User: The target is PTS cellobiose transporter subunit IIA: MNYQDKILKVIIHAGNAKSHIYEALHCAKKGDFKKCDEYMESANEEILEAQKIQTSLINKDAEGKNVEISMLLIHSQDHLMTCLSERNLVKEIIDLRKELKLNK
The starting antibody Fv is: VH: EVQLVQSGAEVKKPGASVKVSCKASGYNLLDYIMHWVRQAPGQGLEWIGYIDAKIDMTTYRRKFQGRVTMTADTSTSTVYMELSSLRSEDTAVYYCARDLLASLSGALDYWGQGTLVTVSS VL: DVQVTQSPSSLSASVGDRVTITCRSSQSVQDSDGDNYLSWYLHKPGKAPQLLIYEVSKRASGVPDRFSGSGSGTDFTLTISSLQPEDFATYYCQQSDKGRLTFGQGTKVEIK

This is the structural model for those sequences.
């Protein structure tokens, strides 16, 4: 897989993960925590694919090869980092909704 | 030298919980995914799940969902697996195992020595 | 649900024999990059499993040349070209699908 294909795949996987994260939140709002957990699991799978590709890009840079920094590469990292940040916050919101169900 | 050292054998009653530890040395725990695998007497290997300690992300085999929790303590380089609501069929040797590549390749290159968990009345 | 089936479930062999174990997956083990995540392990009672082969055909560090892996798609083979006394063990194939692992049921290789 060439360099630009890897960058585009990171963007795709991060986007898919983000979509799953917000589907999970939607399910949590309805009280359907089984579906919520299923969507969060799907998001985890997409994040791991993105991390796998990111790790391969990092390893090539460490080998002393010319890794061209491009706006597309920077954009792919923005997608992955915002996805991870949103995942962590949505997980906290889901946990809060679960706790509120139990305390009522 | 990479080593995974697990906690000692445990005997539990049905309905109890067990927490098995796996201390990693010779590498940075944050750089590799850790899997848990068990083997019941006379049975094959059974995957339980994994933890990515870097982002505190876990995935469990569906049959264990709701009964298993994996956590990591990066300050001690230790991963934990807790299995609750124990049944006699949970009697097994439990292994932690490191994923070969820093990414999720699924090849398990280093294994802990195993922890026997016995569930009996 | 991915299913992984090994054949045979057991076999008897003598030192020096060529041993072949097959592994069949219900789904292709190829990921989105075209990589195949199928591994083989050796497991002896009282010891942790030992990785022999990863990515279908790559030998893990320290694994003797007599162990080789091959296959593609859904059908894979572990071959031991000349069985040694230390090779009597149970062998497992293992597929990885998006981080989820599935082991075959195992193949016990016994001394004849």
């Amino acid at each position: 897989m060439n360099y630009q294909d890897k960058i585009l795949k990171v963007i795709i996987h991060a986007g898919n993960a983000k979509s799953h994260i917000y589907e999970a939140l939607h399910c949590a709002k309805k009280g359907d925590f089984k579906k919520c957990d299923e969507y969060m699991e799907s998001a985890n799978e997409e994040i791991l694919e993105a991390q796998k590709i990111q790790t391969s890009l990092i390893n090539k840079d460490a080998e002393g090869k010319n890794v061209e920094i491009s706006m597309l590469l920077i954009h792919s990292q923005d997608h992955l980092m915002t996805c991870l940040s949103e995942r962590n916050l949505v997980k906290e919101i889901i946990d809060l909704r679960k706790e509120l169900k139990l305390n009522k | 030298e990479v080593q995974l050292v697990q906690s000692g054998a445990e005997v539990k009653k049905p309905g109890a919980s067990v927490k098995v530890s796996c201390k990693a040395s010779g590498y940075n725990l944050l750089d590799y995914i850790m899997h848990w695998v068990r083997q019941a007497p006379g049975q094959g290997l059974e995957w339980i799940g994994y933890i990515d300690a870097k982002i505190d992300m876990t995935t469990y085999r569906r049959k264990f969902q709701g009964r298993v929790t994996m956590t990591a303590d990066t300050s001690t380089s230790t991963v934990y697996m807790e299995l609750s609501s124990l049944r006699s069929e949970d009697t097994a040797v439990y292994y932690c195992a490191r994923d070969l590549l820093a990414s999720l390749s699924g090849a398990l290159d280093y294994w802990g020595q195993g922890t026997l968990v016995t569930v009996s009345s | 649900d991915v299913q992984v089936t090994q054949s045979p479930s057991s076999l008897s062999a003598s030192v020096g024999d060529r041993v072949t174990i097959t592994c069949r997956s219900s789904q292709s083990v190829q990921d989105s990059d075209g990589d195949n995540y199928l591994s083989w392990y050796l497991h002896k009672p009282g010891k942790a499993p030992q990785l022999l082969i990863y990515e279908v055909s790559k030998r893990a560090s320290g694994v003797p040349d007599r162990f080789s892996g091959s296959g593609s798609g859904t059908d894979f083979t572990l071959t031991i070209s000349s069985l040694q006394p230390e090779d009597f063990a149970t062998y497992y194939c293992q597929q990885s699908d998006k981080g989820r692992l599935t082991f075959g049921q195992g193949t016990k290789v016994e001394i004849k």
What is the site like?

Expert: It is mostly helical, centred on the target's stretch from Glu41 to Asn59. This mixes acidic Glu41, Glu45, Glu46 and Glu49, hydrophobic Ile47, Leu48 and Ile53, polar Asn44, Gln51 and Thr55, and basic Lys52. Target Met1, Leu84 and Arg87 lie nearby. The starting Fv has no reliable predicted placement on the target.

Numbering runs sequentially along each chain, without an antibody scheme. All structures and outcomes here are computed, and none is confirmed by experiment. Each variant is compared with the template, the best design so far.

User: What happens with VH isoleucine 55 to valine and VL arginine 100 to asparagine?

Expert: Predicted affinity falls, so the starting design remains the template. The mutations trim a hydrophobic side chain in CDR-H2 and remove a positive charge from CDR-L3. Neither design is placed reliably, so contacts cannot explain the loss.

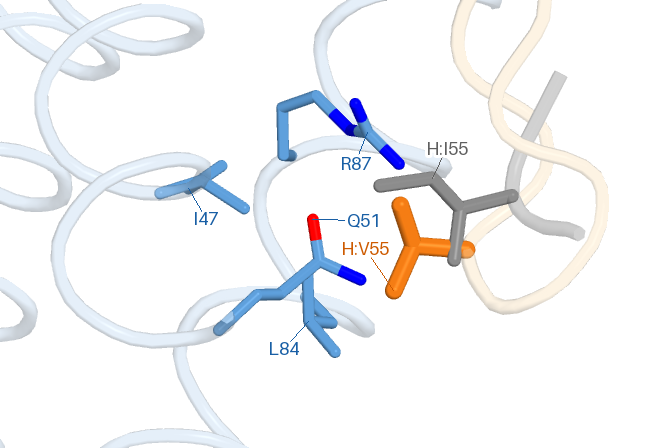
VH isoleucine 55 to valine, with the old side chain gray, the new one orange, and target Ile47, Gln51, Leu84 and Arg87 blue. In every panel, a dashed line is a polar contact in that particular model; the discussion ignores those that don't recur across predictions.

User: And VH aspartate 52 to leucine with VL lysine 98 to asparagine?

Expert: This pair is expected to hurt and is dropped. It takes an acid from CDR-H2 and a base from CDR-L3. With the binding geometry uncertain before and after, the cause stays open.

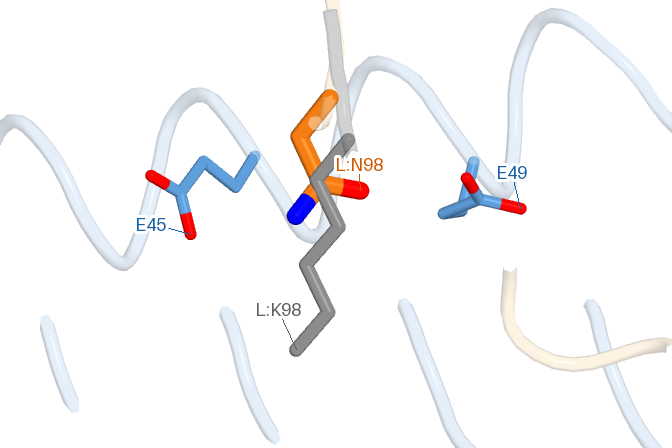
VL lysine 98 to asparagine, with target Glu45 and Glu49.

User: What about VH serine 103 to arginine and VL aspartate 33 to glycine?

Expert: Predicted affinity is about the same, and the template stays. The variant does have a defined interface: VH Arg103 in CDR-H3 rests against target Lys52 and Thr55, while VL Gly33 in CDR-L1 grazes target Met1. Placing arginine beside a lysine may offset the benefit of that packing.

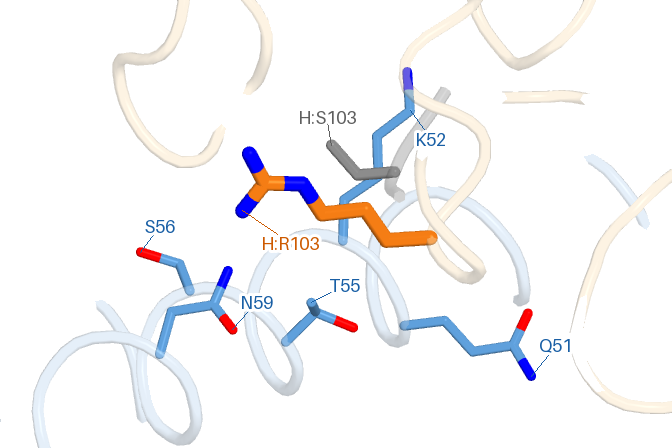
VH serine 103 to arginine, with target Gln51, Lys52, Thr55, Ser56 and Asn59.

User: How does VH tyrosine 50 to phenylalanine fare with VL arginine 100 to isoleucine?

Expert: It lowers predicted affinity, and neither mutation is kept. CDR-H2 loses a hydroxyl and CDR-L3 a charge, but there is no dependable complex to interpret. Both variants that replace VL Arg100 do worse, hinting that it is useful, though each carries another mutation.

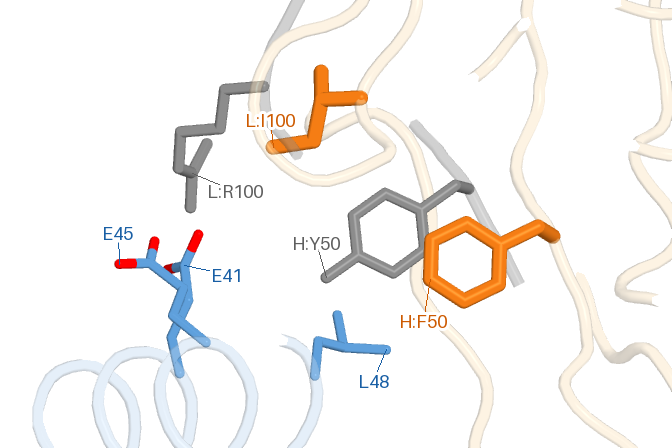
VH tyrosine 50 to phenylalanine and VL arginine 100 to isoleucine, with target Glu41, Glu45 and Leu48.

User: What of VH isoleucine 55 to leucine and VH aspartate 56 to tyrosine?

Expert: The expected effect is roughly neutral, so the template is unchanged. Reshaping one CDR-H2 side chain and making its neighbour aromatic leaves the Fv's position unresolved.

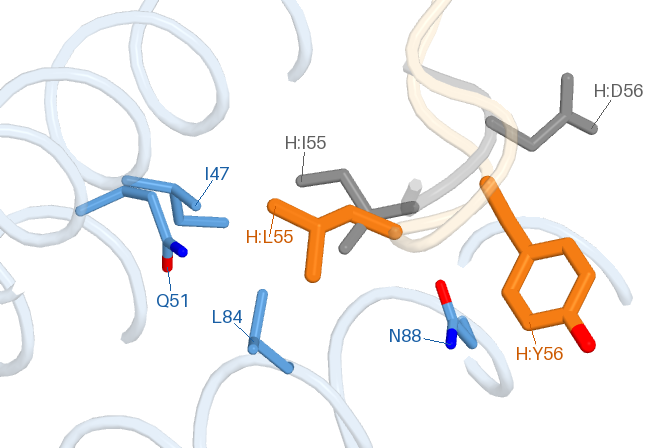
VH isoleucine 55 to leucine and aspartate 56 to tyrosine, with target Ile47, Gln51, Leu84 and Asn88.

User: And VL tyrosine 37 to phenylalanine with VL serine 96 to alanine?

Expert: Predicted affinity rises, and this variant becomes the template. Each mutation removes a hydroxyl, and the Fv now takes a defined position. VL Phe37 in CDR-L1 lies against target Lys52, while VL Ala96 in CDR-L3 makes no consistent target contact. The ring may suit the lysine's hydrocarbon stem, but the alanine could also contribute through loop shape.

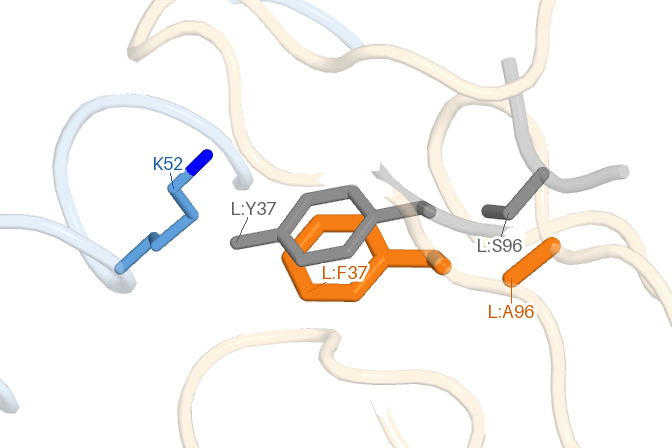
VL tyrosine 37 to phenylalanine and serine 96 to alanine, with target Lys52.

User: What does VH aspartate 52 to leucine do alongside VL aspartate 31 to serine?

Expert: Predicted affinity rises sharply, and both mutations enter the template. VH Asp52 hydrogen-bonds to target Gln51, whereas the leucine packs against it. In CDR-L1, VL Asp31 forms a salt bridge with target Lys52 but also sits near the like charge of target Glu49. The serine has no stable contact with the target.

Other contacts appear too: VH Ile55 meets target Gln51, and target Lys52 gains a backbone hydrogen bond with VH Ser103 and packing from VH Leu104. Relieving the repulsion may let the loops settle. The same leucine features in an earlier losing pair, so it cannot be assumed to drive this gain.

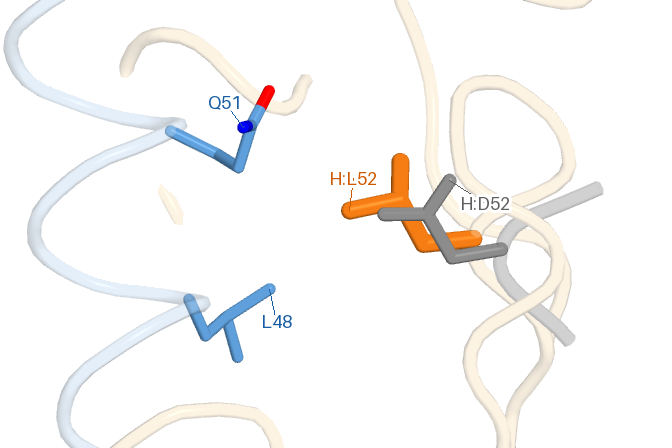
VH aspartate 52 to leucine, with target Leu48 and Gln51.

User: How about VH leucine 52 to proline and VH threonine 59 to lysine?

Expert: They are expected to hurt badly, and the template stands. There, VH Leu52 touches target Gln51 and VH Thr59 hydrogen-bonds to target Asn44, while the variant has no trustworthy placement. Proline may distort CDR-H2, and lysine may be too long to replace the threonine's bond.

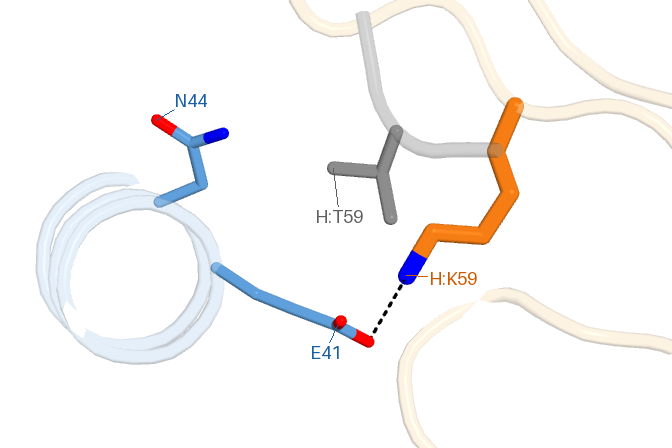
VH threonine 59 to lysine, with target Glu41 and Asn44.

User: And VH tyrosine 50 to arginine with VH leucine 52 to isoleucine?

Expert: Predicted affinity falls steeply, so both are discarded. The template sets VH Tyr50 against target Leu48 and VH Leu52 against target Gln51, an arrangement that becomes uncertain in the variant. A charged group is plausibly a poor partner for Leu48, and isoleucine's branch near the backbone may fit differently.

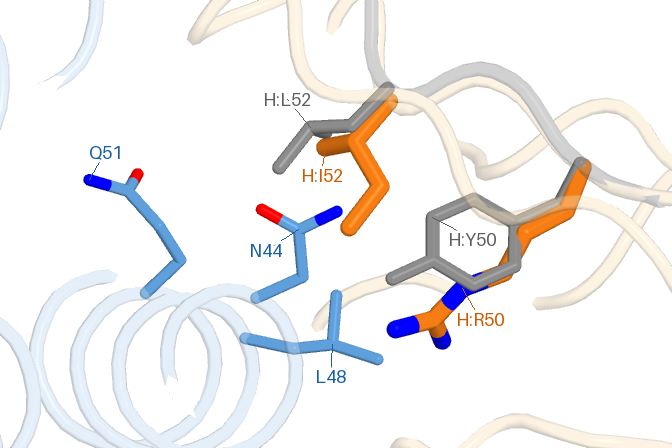
VH tyrosine 50 to arginine and leucine 52 to isoleucine, overlaid on the template's pose, with target Asn44, Leu48 and Gln51.

User: What happens with VH tyrosine 50 to leucine and VL lysine 98 to glutamine?

Expert: A large fall in predicted affinity leaves the template as it is. The original side chains contact target Leu48 and Glu45 respectively, and the variant lacks a clear binding mode. Leucine may not replace the ring's broad surface, and glutamine gives up a positive charge beside an acidic patch. Either could account for the loss.

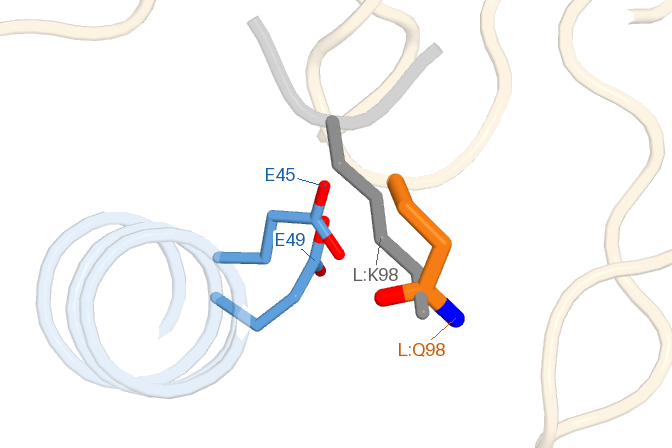
VL lysine 98 to glutamine, with target Glu45 and Glu49.

User: What about VH leucine 52 to tyrosine and VH threonine 58 to asparagine?

Expert: This variant is expected to hurt binding greatly and is set aside. The template has VH Leu52 on target Gln51 and a backbone hydrogen bond between VH Thr58 and target Asn44, but the variant cannot be placed with confidence. Tyrosine may be too bulky, and asparagine could disturb even a backbone bond by altering the local conformation.

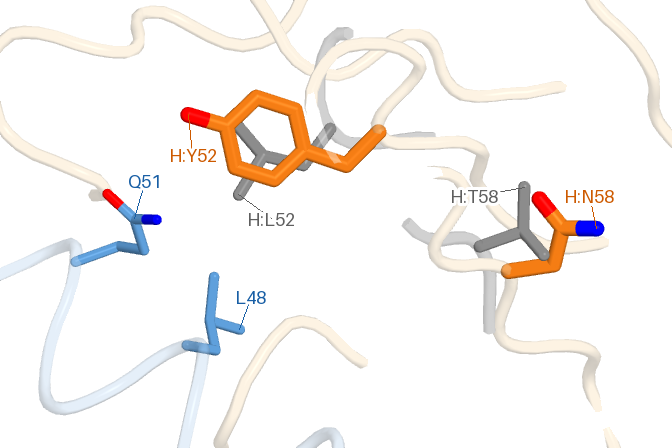
VH leucine 52 to tyrosine and threonine 58 to asparagine, with target Leu48 and Gln51.

User: And VH leucine 101 to valine with VL lysine 98 to phenylalanine?

Expert: Predicted affinity falls far below that of the template, which is retained. VH Leu101 in CDR-H3 spans target Gln51, Lys52 and Thr55, and VL Lys98 lies along target Glu45. No reliable complex emerges after the mutations. Valine probably has too little reach, and phenylalanine offers no charge to complement the glutamate.

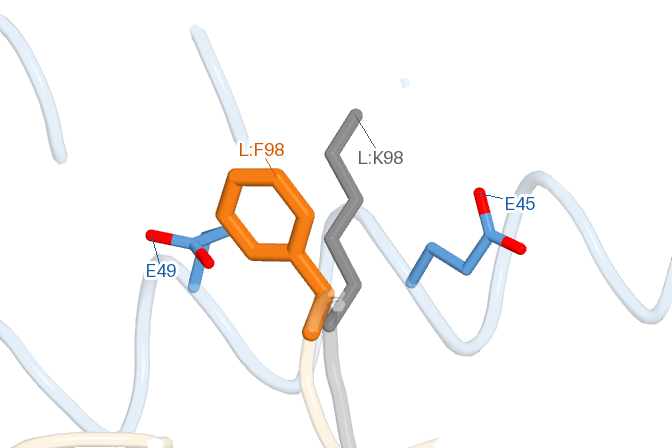
VL lysine 98 to phenylalanine, overlaid on the template's pose, with target Glu45 and Glu49.

User: How do VH leucine 52 to aspartate and VH lysine 54 to leucine fare?

Expert: Together they are expected to hurt severely, and neither is carried forward. In the template, VH Leu52 packs against target Gln51, and VH Lys54 hydrogen-bonds to target Gln51 and Gln54. The variant's orientation is unclear. A leucine side chain cannot make the lysine's bonds, which is a plausible cause, though not an isolated one.

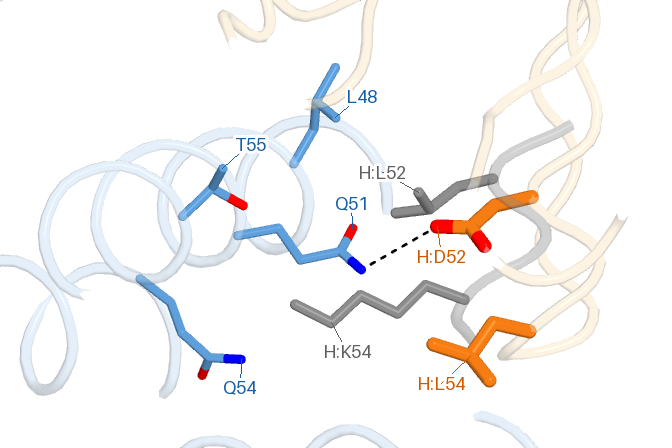
VH leucine 52 to aspartate and lysine 54 to leucine, with target Leu48, Gln51, Gln54 and Thr55.

User: What of VH methionine 57 to phenylalanine and VH threonine 58 to leucine?

Expert: Predicted affinity falls sharply, so the template holds. VH Met57 nestles among target Asn44, Ile47, Leu48 and Arg87, next to the backbone bond from VH Thr58 to Asn44. The variant loses this well-defined fit. A rigid ring may not follow the surface as flexible methionine does, and leucine may shift the adjoining backbone.

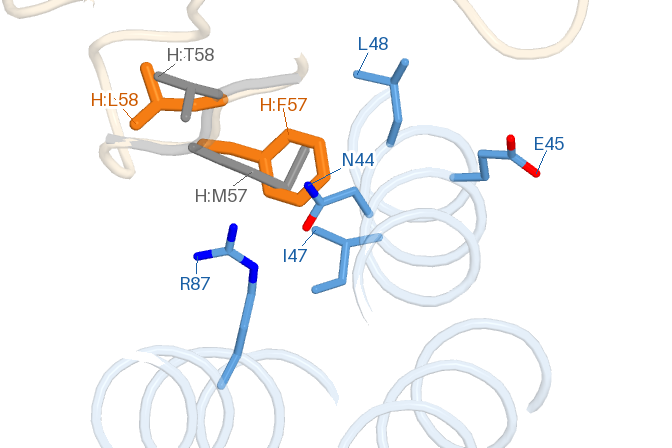
VH methionine 57 to phenylalanine and threonine 58 to leucine, overlaid on the template's pose, with target Asn44, Ile47, Leu48 and Arg87.

User: And VH leucine 52 to aspartate with VH leucine 100 to glutamate?

Expert: This pair is expected to help, and the variant becomes the template. VH Asp52 trades packing against target Gln51 for a hydrogen bond. In CDR-H3, VH Leu100 has no persistent target contact, whereas VH Glu100 makes a backbone hydrogen bond with target Lys52. VH Ile33 in CDR-H1 also comes to rest on target Leu48.

Extra negative charge near Lys52 may be favorable, although the glutamate shows no salt bridge and the two mutations share the credit. The result also suggests that losing VH Lys54 is the problem in the earlier variant that restores VH Asp52.

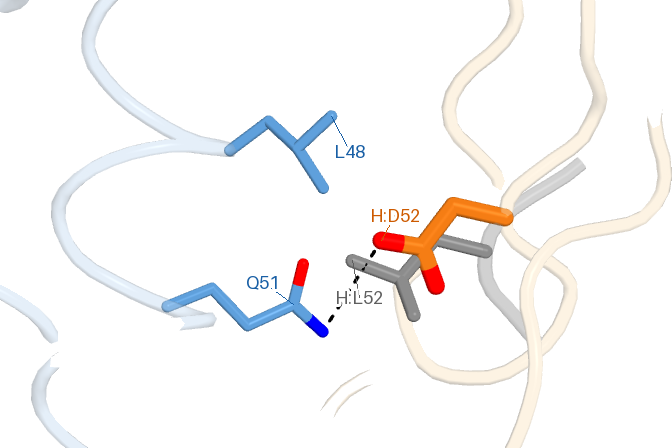
VH leucine 52 to aspartate, with target Leu48 and Gln51.

User: Which design is best overall?

Expert: It is this latest template: VH: EVQLVQSGAEVKKPGASVKVSCKASGYNLLDYIMHWVRQAPGQGLEWIGYIDAKIDMTTYRRKFQGRVTMTADTSTSTVYMELSSLRSEDTAVYYCARDELASLSGALDYWGQGTLVTVSS VL: DVQVTQSPSSLSASVGDRVTITCRSSQSVQSSDGDNFLSWYLHKPGKAPQLLIYEVSKRASGVPDRFSGSGSGTDFTLTISSLQPEDFATYYCQQADKGRLTFGQGTKVEIK

Its predicted affinity is far above the start's, and its interface is modelled with confidence. It carries VH leucine 100 to glutamate, VL aspartate 31 to serine, VL tyrosine 37 to phenylalanine and VL serine 96 to alanine. VH position 52 is back to its original aspartate.

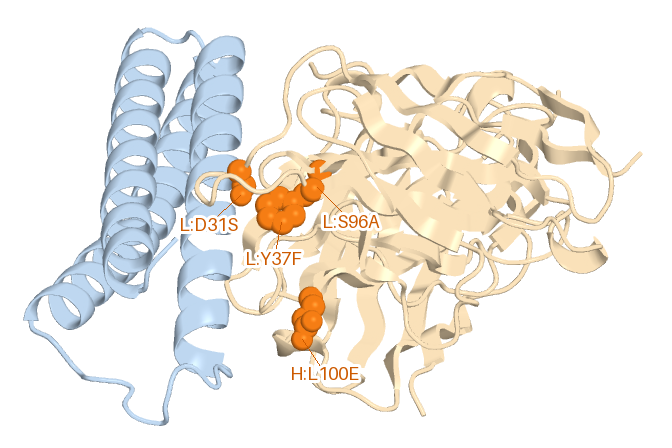
The whole final complex, with the target pale blue, the binder pale orange, and side chains that differ from the start as orange spheres.

User: What does this target want from a binder?

Expert: The predictions favor hydrophobic packing bordered by hydrogen bonds and complementary charges. Because the mutations come in pairs, preferences at single positions are inferences.

Target Leu48 is covered by aliphatic VH Ile33, aromatic VH Tyr50 and flexible VH Met57, while VH Ile55 meets target Leu84. Small polar residues line the edge: VH Thr59 and, through a backbone bond, VH Thr58 engage target Asn44, and VH Asp52 bonds to target Gln51. Leucine is also tolerated at VH 52.

CDR-H3 surrounds target Lys52 with a salt bridge from VH Asp99, backbone bonds with VH Glu100 and Ser103, and packing from VH Leu104. Nonpolar VH Leu101 and Ala102 cover target Thr55. CDR-L3 supplies positive charge, with VL Lys98 bridging to target Glu46 and VL Arg100 to target Glu41 and Glu45.

The predictions argue against removing those VL charges or placing an acid at VL 31, near target Glu49. They also disfavor replacing VH Tyr50 or Lys54, shortening VH Leu101, putting proline, isoleucine or tyrosine at VH 52, and enlarging the side chains at VH 57 to 59.